Client: Which surface of the target does this minibinder cover?

Consultant: A patch of strands and neighbouring loops on bacterial dTDP-4-dehydrorhamnose 3,5-epimerase. The structures and binding effects we discuss, however believable, are computed rather than measured.

Client: Here is the target: MLQATELLPGAFHVPLARLADARGAFVKTHAVGALARLGLHFELREEFYSLSRRDVIRGMHLQLPPHDHDKIVYCPQGRALDVLLDLRRGKGYGRSRGVLLDAREPALVFIPRGVAHGFKALEDDTLMVYKVSSEHAPTHDAGVRWDSFGFDWDCAAPLTSERDRRHPALAEFDSPF

And the 73-residue starting binder: MKLTAELERSDGSKETIEIDYEEDDDPFDVLQRELLKRADVVKANGLLDPKGRIVARAKTKDGGIHIISNVSV

Here is the predicted structure of the unmutated complex.
């Protein structure tokens, strides 16, 4: 039976059953009915993955209206410090939340529109799978710089992309949510 | 209101503590706030561990880590 823990309003961590035997392990990562019984409704439009070396940070990413989407992420290999940043205007604006993901304790993270996502890979060959509820709209791709909202990544010199380093700081972000 | 938490210090010692909180407090913030009261803590974050427990971790001045976990009923 799936059980959800709320990380931020509308954002959830959902543990997944891991069935292991001598051949390895089986994890069902997406069951529409089980998610619906938790009140989580998700219409998949695109799925992709990244493979990251230890201490890579990716994020913080979201897509803007009218091309905003819900996102589901999970880590089927390795370990990640997953981070959510609330960019919805109001009381919770700028609040962040960390989630430790470990492939041996599988879980998914449901991320509503208006919440940005990033992570730090905690070991080499960390695989992160992403599902999104709208197609990629490059003109509405946006982000907030990973080191600009007070979250402690415990990493002095992460490996980041030039694009992620160019995101505005939280203080400079003009949120449409 | 009170919640029961387990504090694991950087030296591996463990202590059960009770923490006061208000009904509308964010439980992650409650744990983080408790760690930040300690003189040897330089920074702390609330987070969820891989098993879905609400925790906070703190970095100490000497490079160690304290972990505080909500003890569910």

How do they meet?

Consultant: The binder's third strand pairs with the target backbone at G98 and L100, while its first helix faces target R95 and R97. Each variant is compared with the template, the best design so far.

Client: Is the binder mutation F28E a gain or a loss for binding?

Consultant: A large predicted loss. F28, in the first helix, rests against target R97, whereas the glutamate variant finds no reliable placement. The arginine seems better served here by an aromatic face than by an opposite charge.

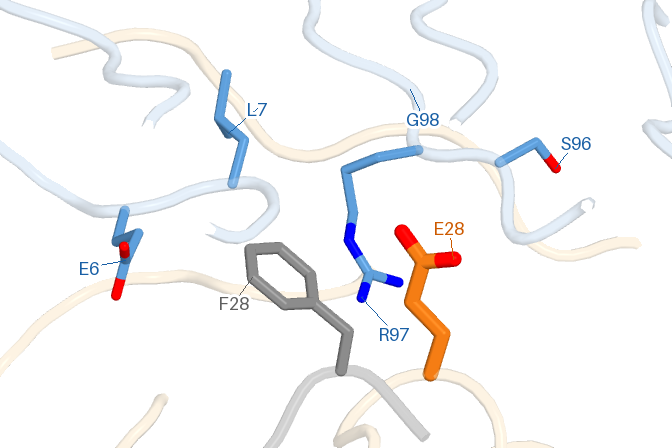
F28E is overlaid on the earlier pose, with the old side chain gray, the new one orange, and target E6, L7, S96, R97 and G98 blue. Only one of the repeated predictions is pictured each time, with dashes for its possible hydrogen bonds; only those that persist from model to model count as bonds in the text.

Client: What would you expect K43E to do to binding strength?

Consultant: I expect it to weaken binding. K43, on the third strand, lies against target D152. Glutamate still touches it, but brings two negative charges together, and they probably repel.

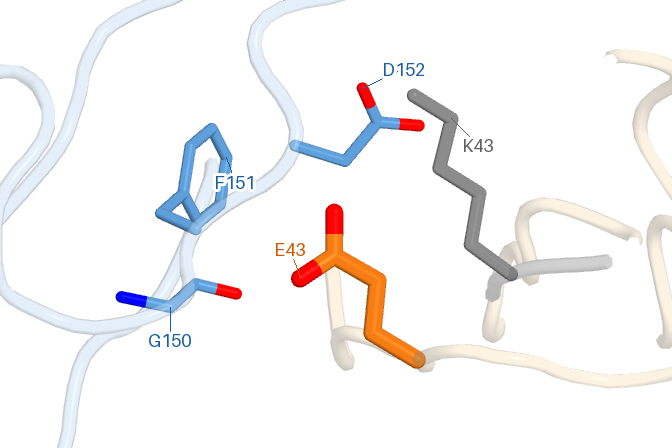
K43E is shown with target G150, F151 and D152.

Client: Your verdict on P27L: a help, a hindrance, or neither?

Consultant: A predicted help, so it joins the template. Neither proline nor leucine at this first-helix position keeps in touch with the target, so contacts don't explain it. Leucine may simply suit the helix better.

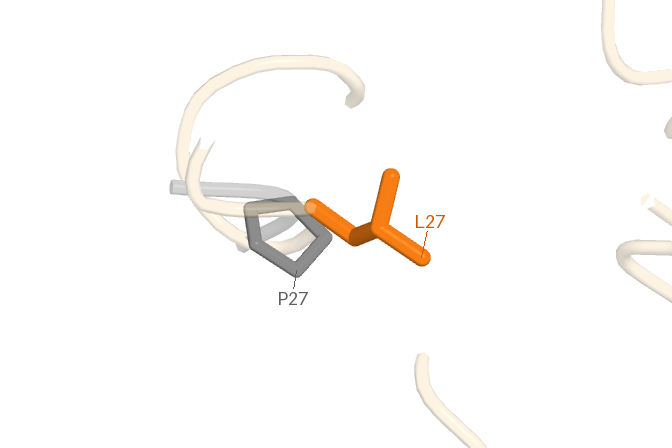
P27L is shown with no target residue near enough to draw.

Client: After K59L, does the binder hold on more or less avidly?

Consultant: Apparently neither; modelled binding is about unchanged, and K59 stays. This fourth-strand lysine forms salt bridges with target D152 and D154, which leucine gives up. Such pairs may add little, since water competes for the charges.

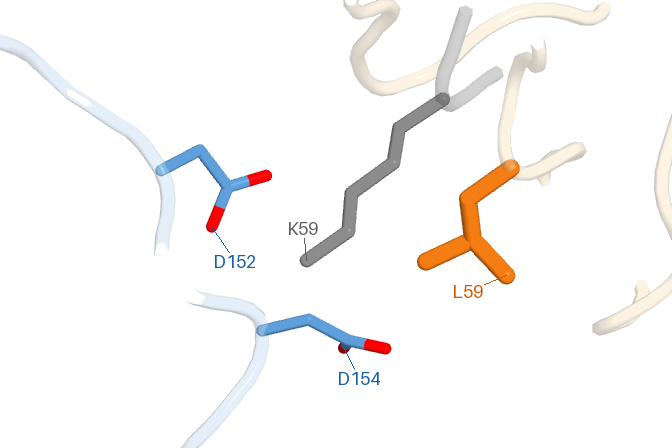
K59L appears beside target D152 and D154.

Client: Would G52A be a gain or a loss, in your view?

Consultant: A severe loss, as computed. G52, on the fourth strand, only grazes target T5 and H13, and with alanine no dependable complex emerges. Perhaps there is no room for a side chain, or the backbone needs glycine's freedom.

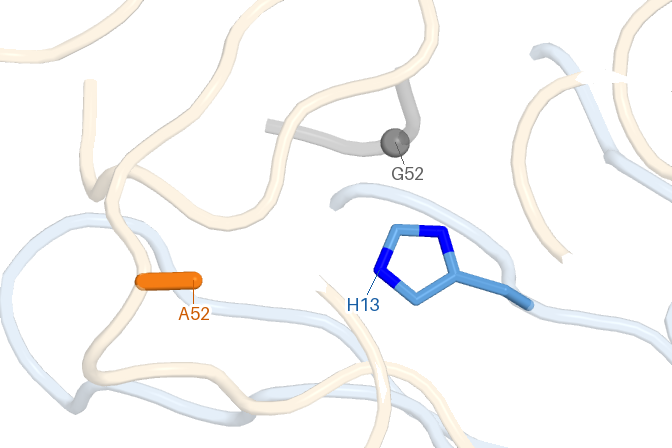
G52A is laid onto the earlier pose beside target H13.

Client: What should L47F do to binding, if anything?

Consultant: Next to nothing is predicted, and the template keeps leucine. Both side chains reach from the third strand to target G98 and L100. Elsewhere, binder F28, Q32 and K51 pick up interactions with target L7, R97 and E105 respectively, while binder K43 leaves D152, to no net benefit.

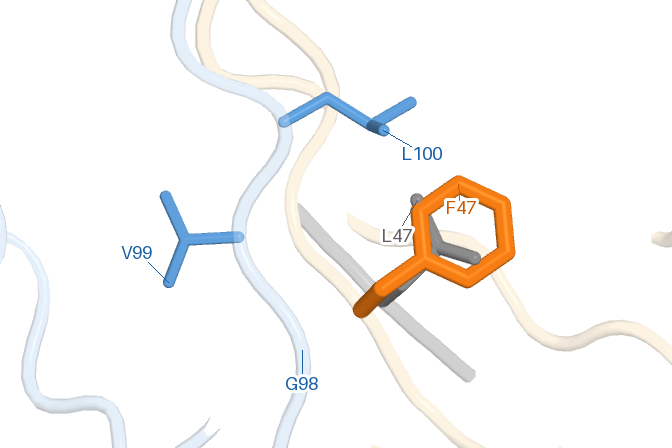
L47F is shown with target G98, V99 and L100.

Client: Does L48K help or hinder?

Consultant: It is predicted to hinder greatly. L48, on the third strand, nestles among target T5, L7, H13 and V99, and its backbone hydrogen-bonds to G98 and L100. With lysine the binder has no convincing position, probably because that partly greasy site tolerates a charge poorly.

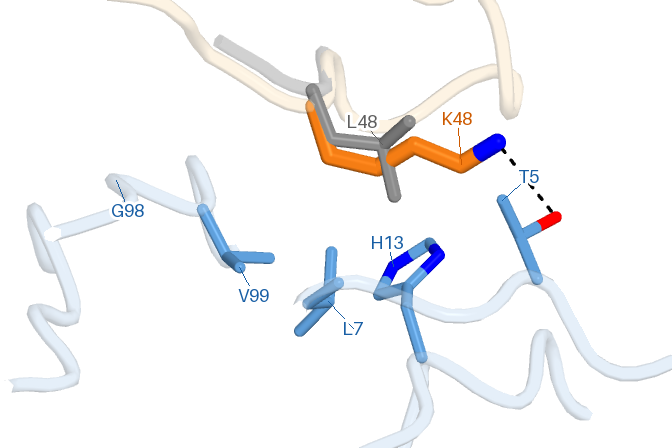
L48K appears with target T5, L7, H13, G98 and V99.

Client: With K43H, is binding more or less avid?

Consultant: Neither, by the prediction, so K43 remains. Histidine leans on target D152 as lysine does. Taken with K43E, this suggests that avoiding a negative charge here matters more than supplying a positive one.

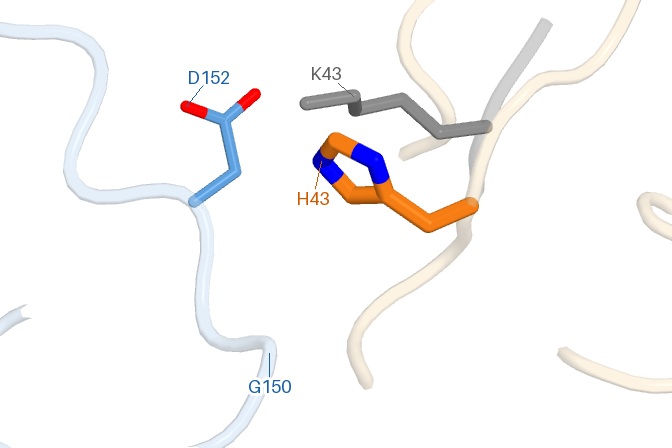
K43H is shown beside target G150 and D152.

Client: Do you count L47A as a gain or a loss?

Consultant: A predicted loss. Alanine keeps the contact with target G98 but falls short of L100, although binder F28 now reaches target L7. The small side chain may leave this stretch too thinly covered.

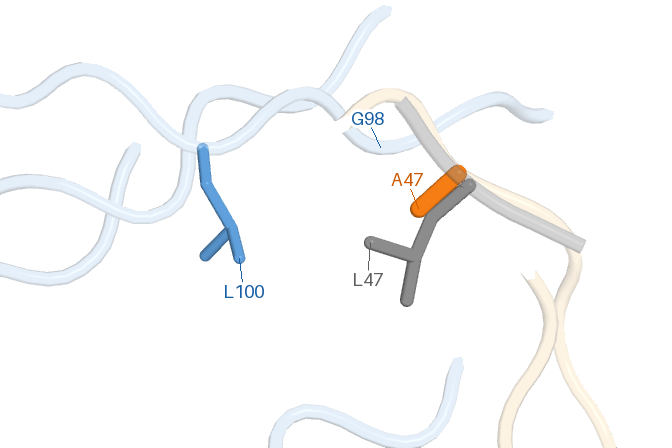
L47A appears with target G98 and L100.

Client: How would G46Y affect the strength of binding?

Consultant: It is expected to weaken it sharply. G46, on the third strand, just brushes target R97. Tyrosine presses against R97 and hydrogen-bonds to it and to the backbone of target S96. Those added contacts don't explain the decline; possibly the ring's bulk strains the strand pairing.

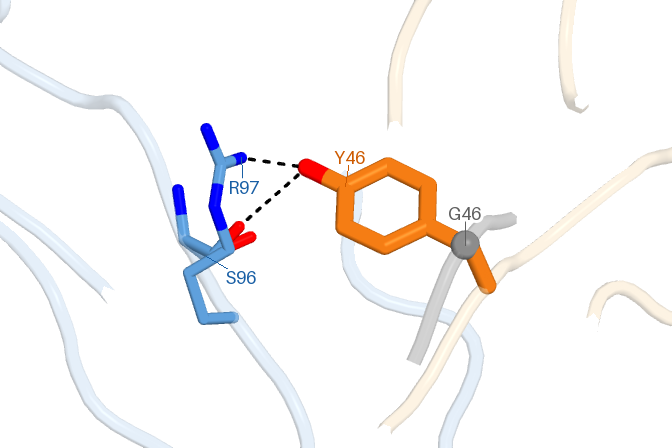
G46Y is shown with target S96 and R97.

Client: Is L48N a help, a hindrance, or neither?

Consultant: A hindrance, as modelled. Asparagine preserves the backbone bonds and the contacts with target T5, L7 and H13, even adding a hydrogen bond to H13, but it loses V99. The site appears to prefer a hydrophobic side chain, with a neutral polar one costing less than lysine.

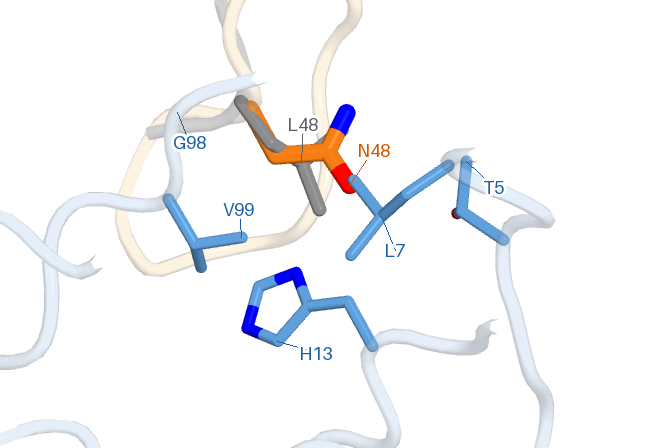
L48N appears among target T5, L7, H13, G98 and V99.

Client: After L47K, does it bind more or less avidly?

Consultant: Far less avidly, the prediction says. Lysine meets target G98 and L100 just as leucine does, so the contacts offer no explanation. A positive charge may be unwelcome along a target strand that carries R95 and R97.

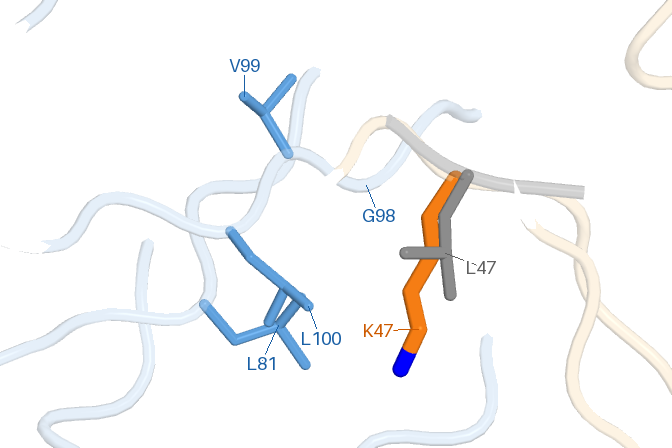
L47K is shown with target L81, G98, V99 and L100.

Client: And G52F, a gain or a loss?

Consultant: A heavy computed loss. Glycine's light touch on target T5 and H13 gives way to a binder with no trustworthy placement. Since small alanine and large phenylalanine fare alike, glycine itself seems to matter.

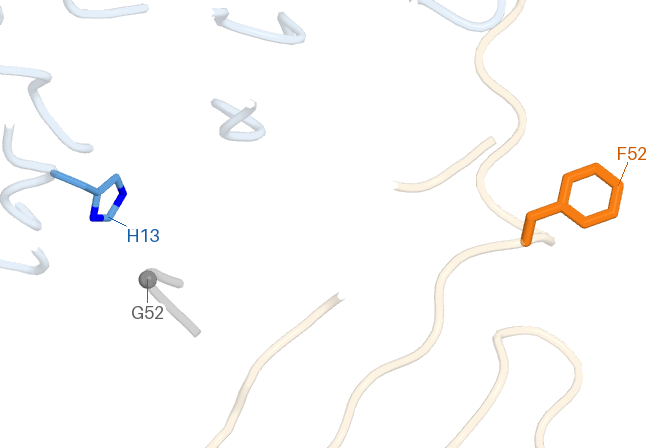
G52F is overlaid on the earlier pose near target H13.

Client: What do you expect L47D to do?

Consultant: I expect much weaker binding. Aspartate still touches target G98 but loses L100. Its short side chain may hold the charge close to the paired strands, where shedding water is costly.

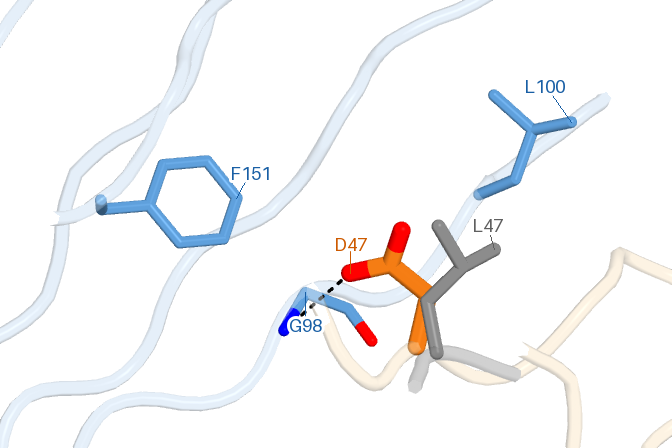
L47D appears with target G98, L100 and F151.

Client: What is your verdict on L47E?

Consultant: A help, as predicted, and it enters the template alongside P27L. Glutamate also keeps target G98 and loses L100. Binder F28 gains a contact with target L7, and binder N45 with D152, while binder D26 loses its salt bridge to R95. The local contacts don't distinguish it from aspartate, but its extra carbon may let the charge reach water.

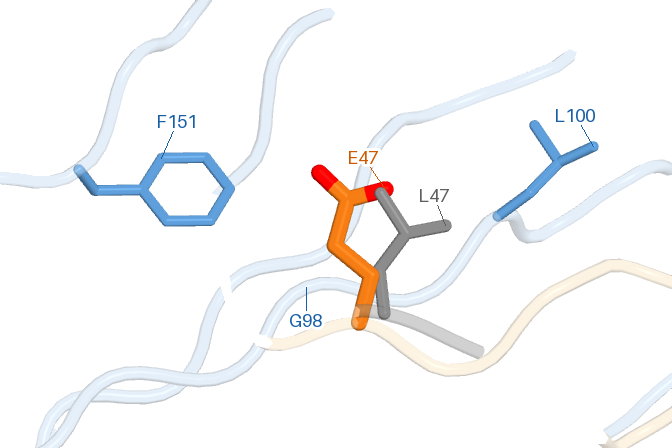
L47E is shown with target G98, L100 and F151.

Client: Does P50I make binding more or less avid?

Consultant: Apparently neither; computed binding hardly moves, and proline stays. In its loop, P50 skims target L100 and E105. Isoleucine sits more fully against both, but closer packing here seems to bring no net reward.

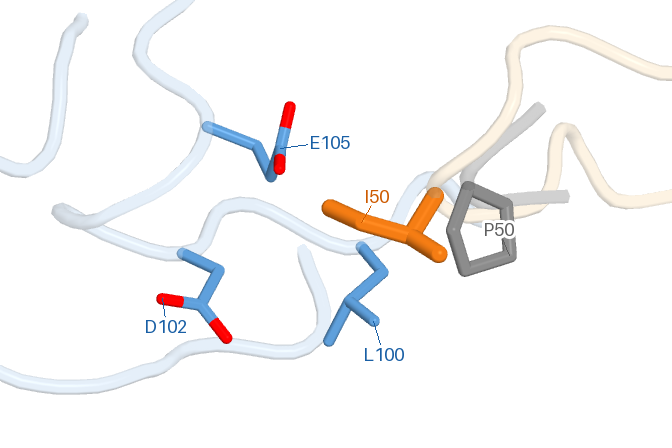
P50I appears beside target L100, D102 and E105.

Client: Is the A44S variant a gain or a loss?

Consultant: A loss in the prediction. A44, on the third strand, has no lasting target contact, and serine only brushes target G150. That explains little; the hydroxyl may disturb the binder's own packing.

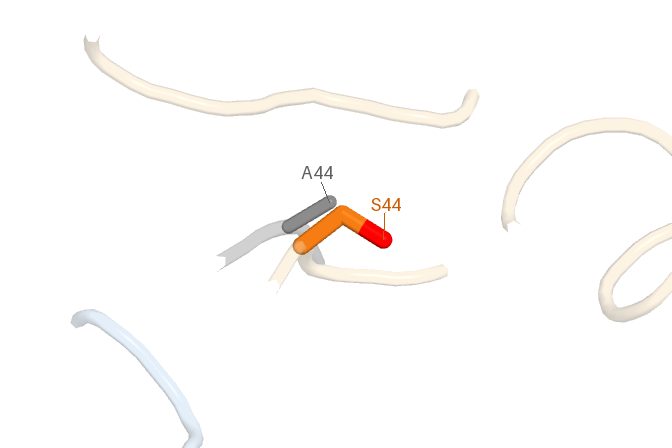
A44S is shown with no target residue close enough to draw.

Client: What would I67K do to binding strength?

Consultant: It is predicted to strengthen it, and the template takes it up. Neither residue at this fifth-strand position steadily touches the target. However, binder R57 gains a salt bridge to target D152 and a hydrogen bond to its backbone, while binder L48 loses V99. The benefit is presumably indirect.

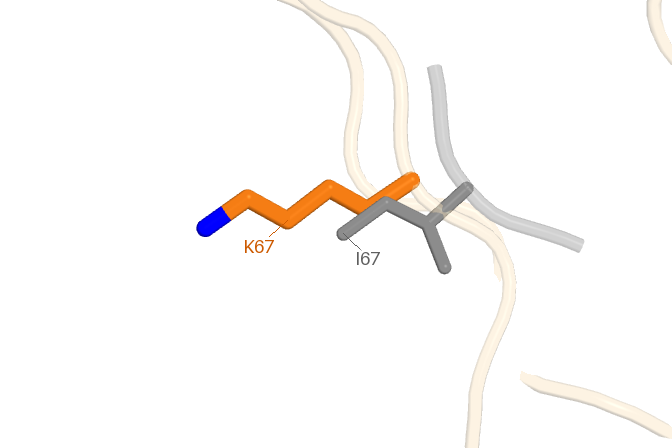
I67K is shown with no target residue in drawing range.

Client: Which design is best overall?

Consultant: The one carrying P27L, L47E and I67K. It is predicted to be far better than the start, with a confidently modelled interface.

Its sequence is: MKLTAELERSDGSKETIEIDYEEDDDLFDVLQRELLKRADVVKANGELDPKGRIVARAKTKDGGIHKISNVSV

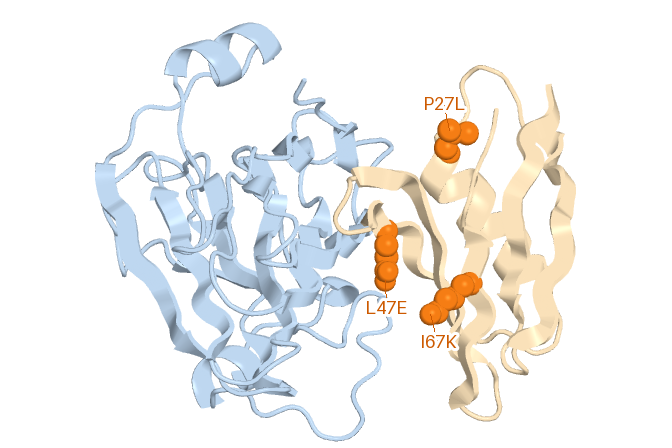
The whole final complex shows the target in pale blue and the binder in pale orange, with side chains that differ from the start as orange spheres.

Client: So what does this target want from a binder?

Consultant: The predictions favor a strand whose backbone pairs with target G98 and L100, with hydrophobic binder L48 against target T5, L7 and H13. They also favor aromatic binder F28 against target R97, and glycine at binder positions 46 and 52. Position 47 is particular: glutamate does best, leucine and phenylalanine are acceptable, alanine is poorer, and aspartate and lysine are much poorer.

Around that centre, binder D26 and D29 meet the target's arginines, while binder K51, R57 and K59 meet its acidic loops, though K59 appears dispensable. Away from direct contact, the predictions prefer binder L27, A44 and K67. They argue against glutamate at binder positions 28 and 43, polar or charged side chains at 48, and crowding either glycine site, even when doing so adds contacts.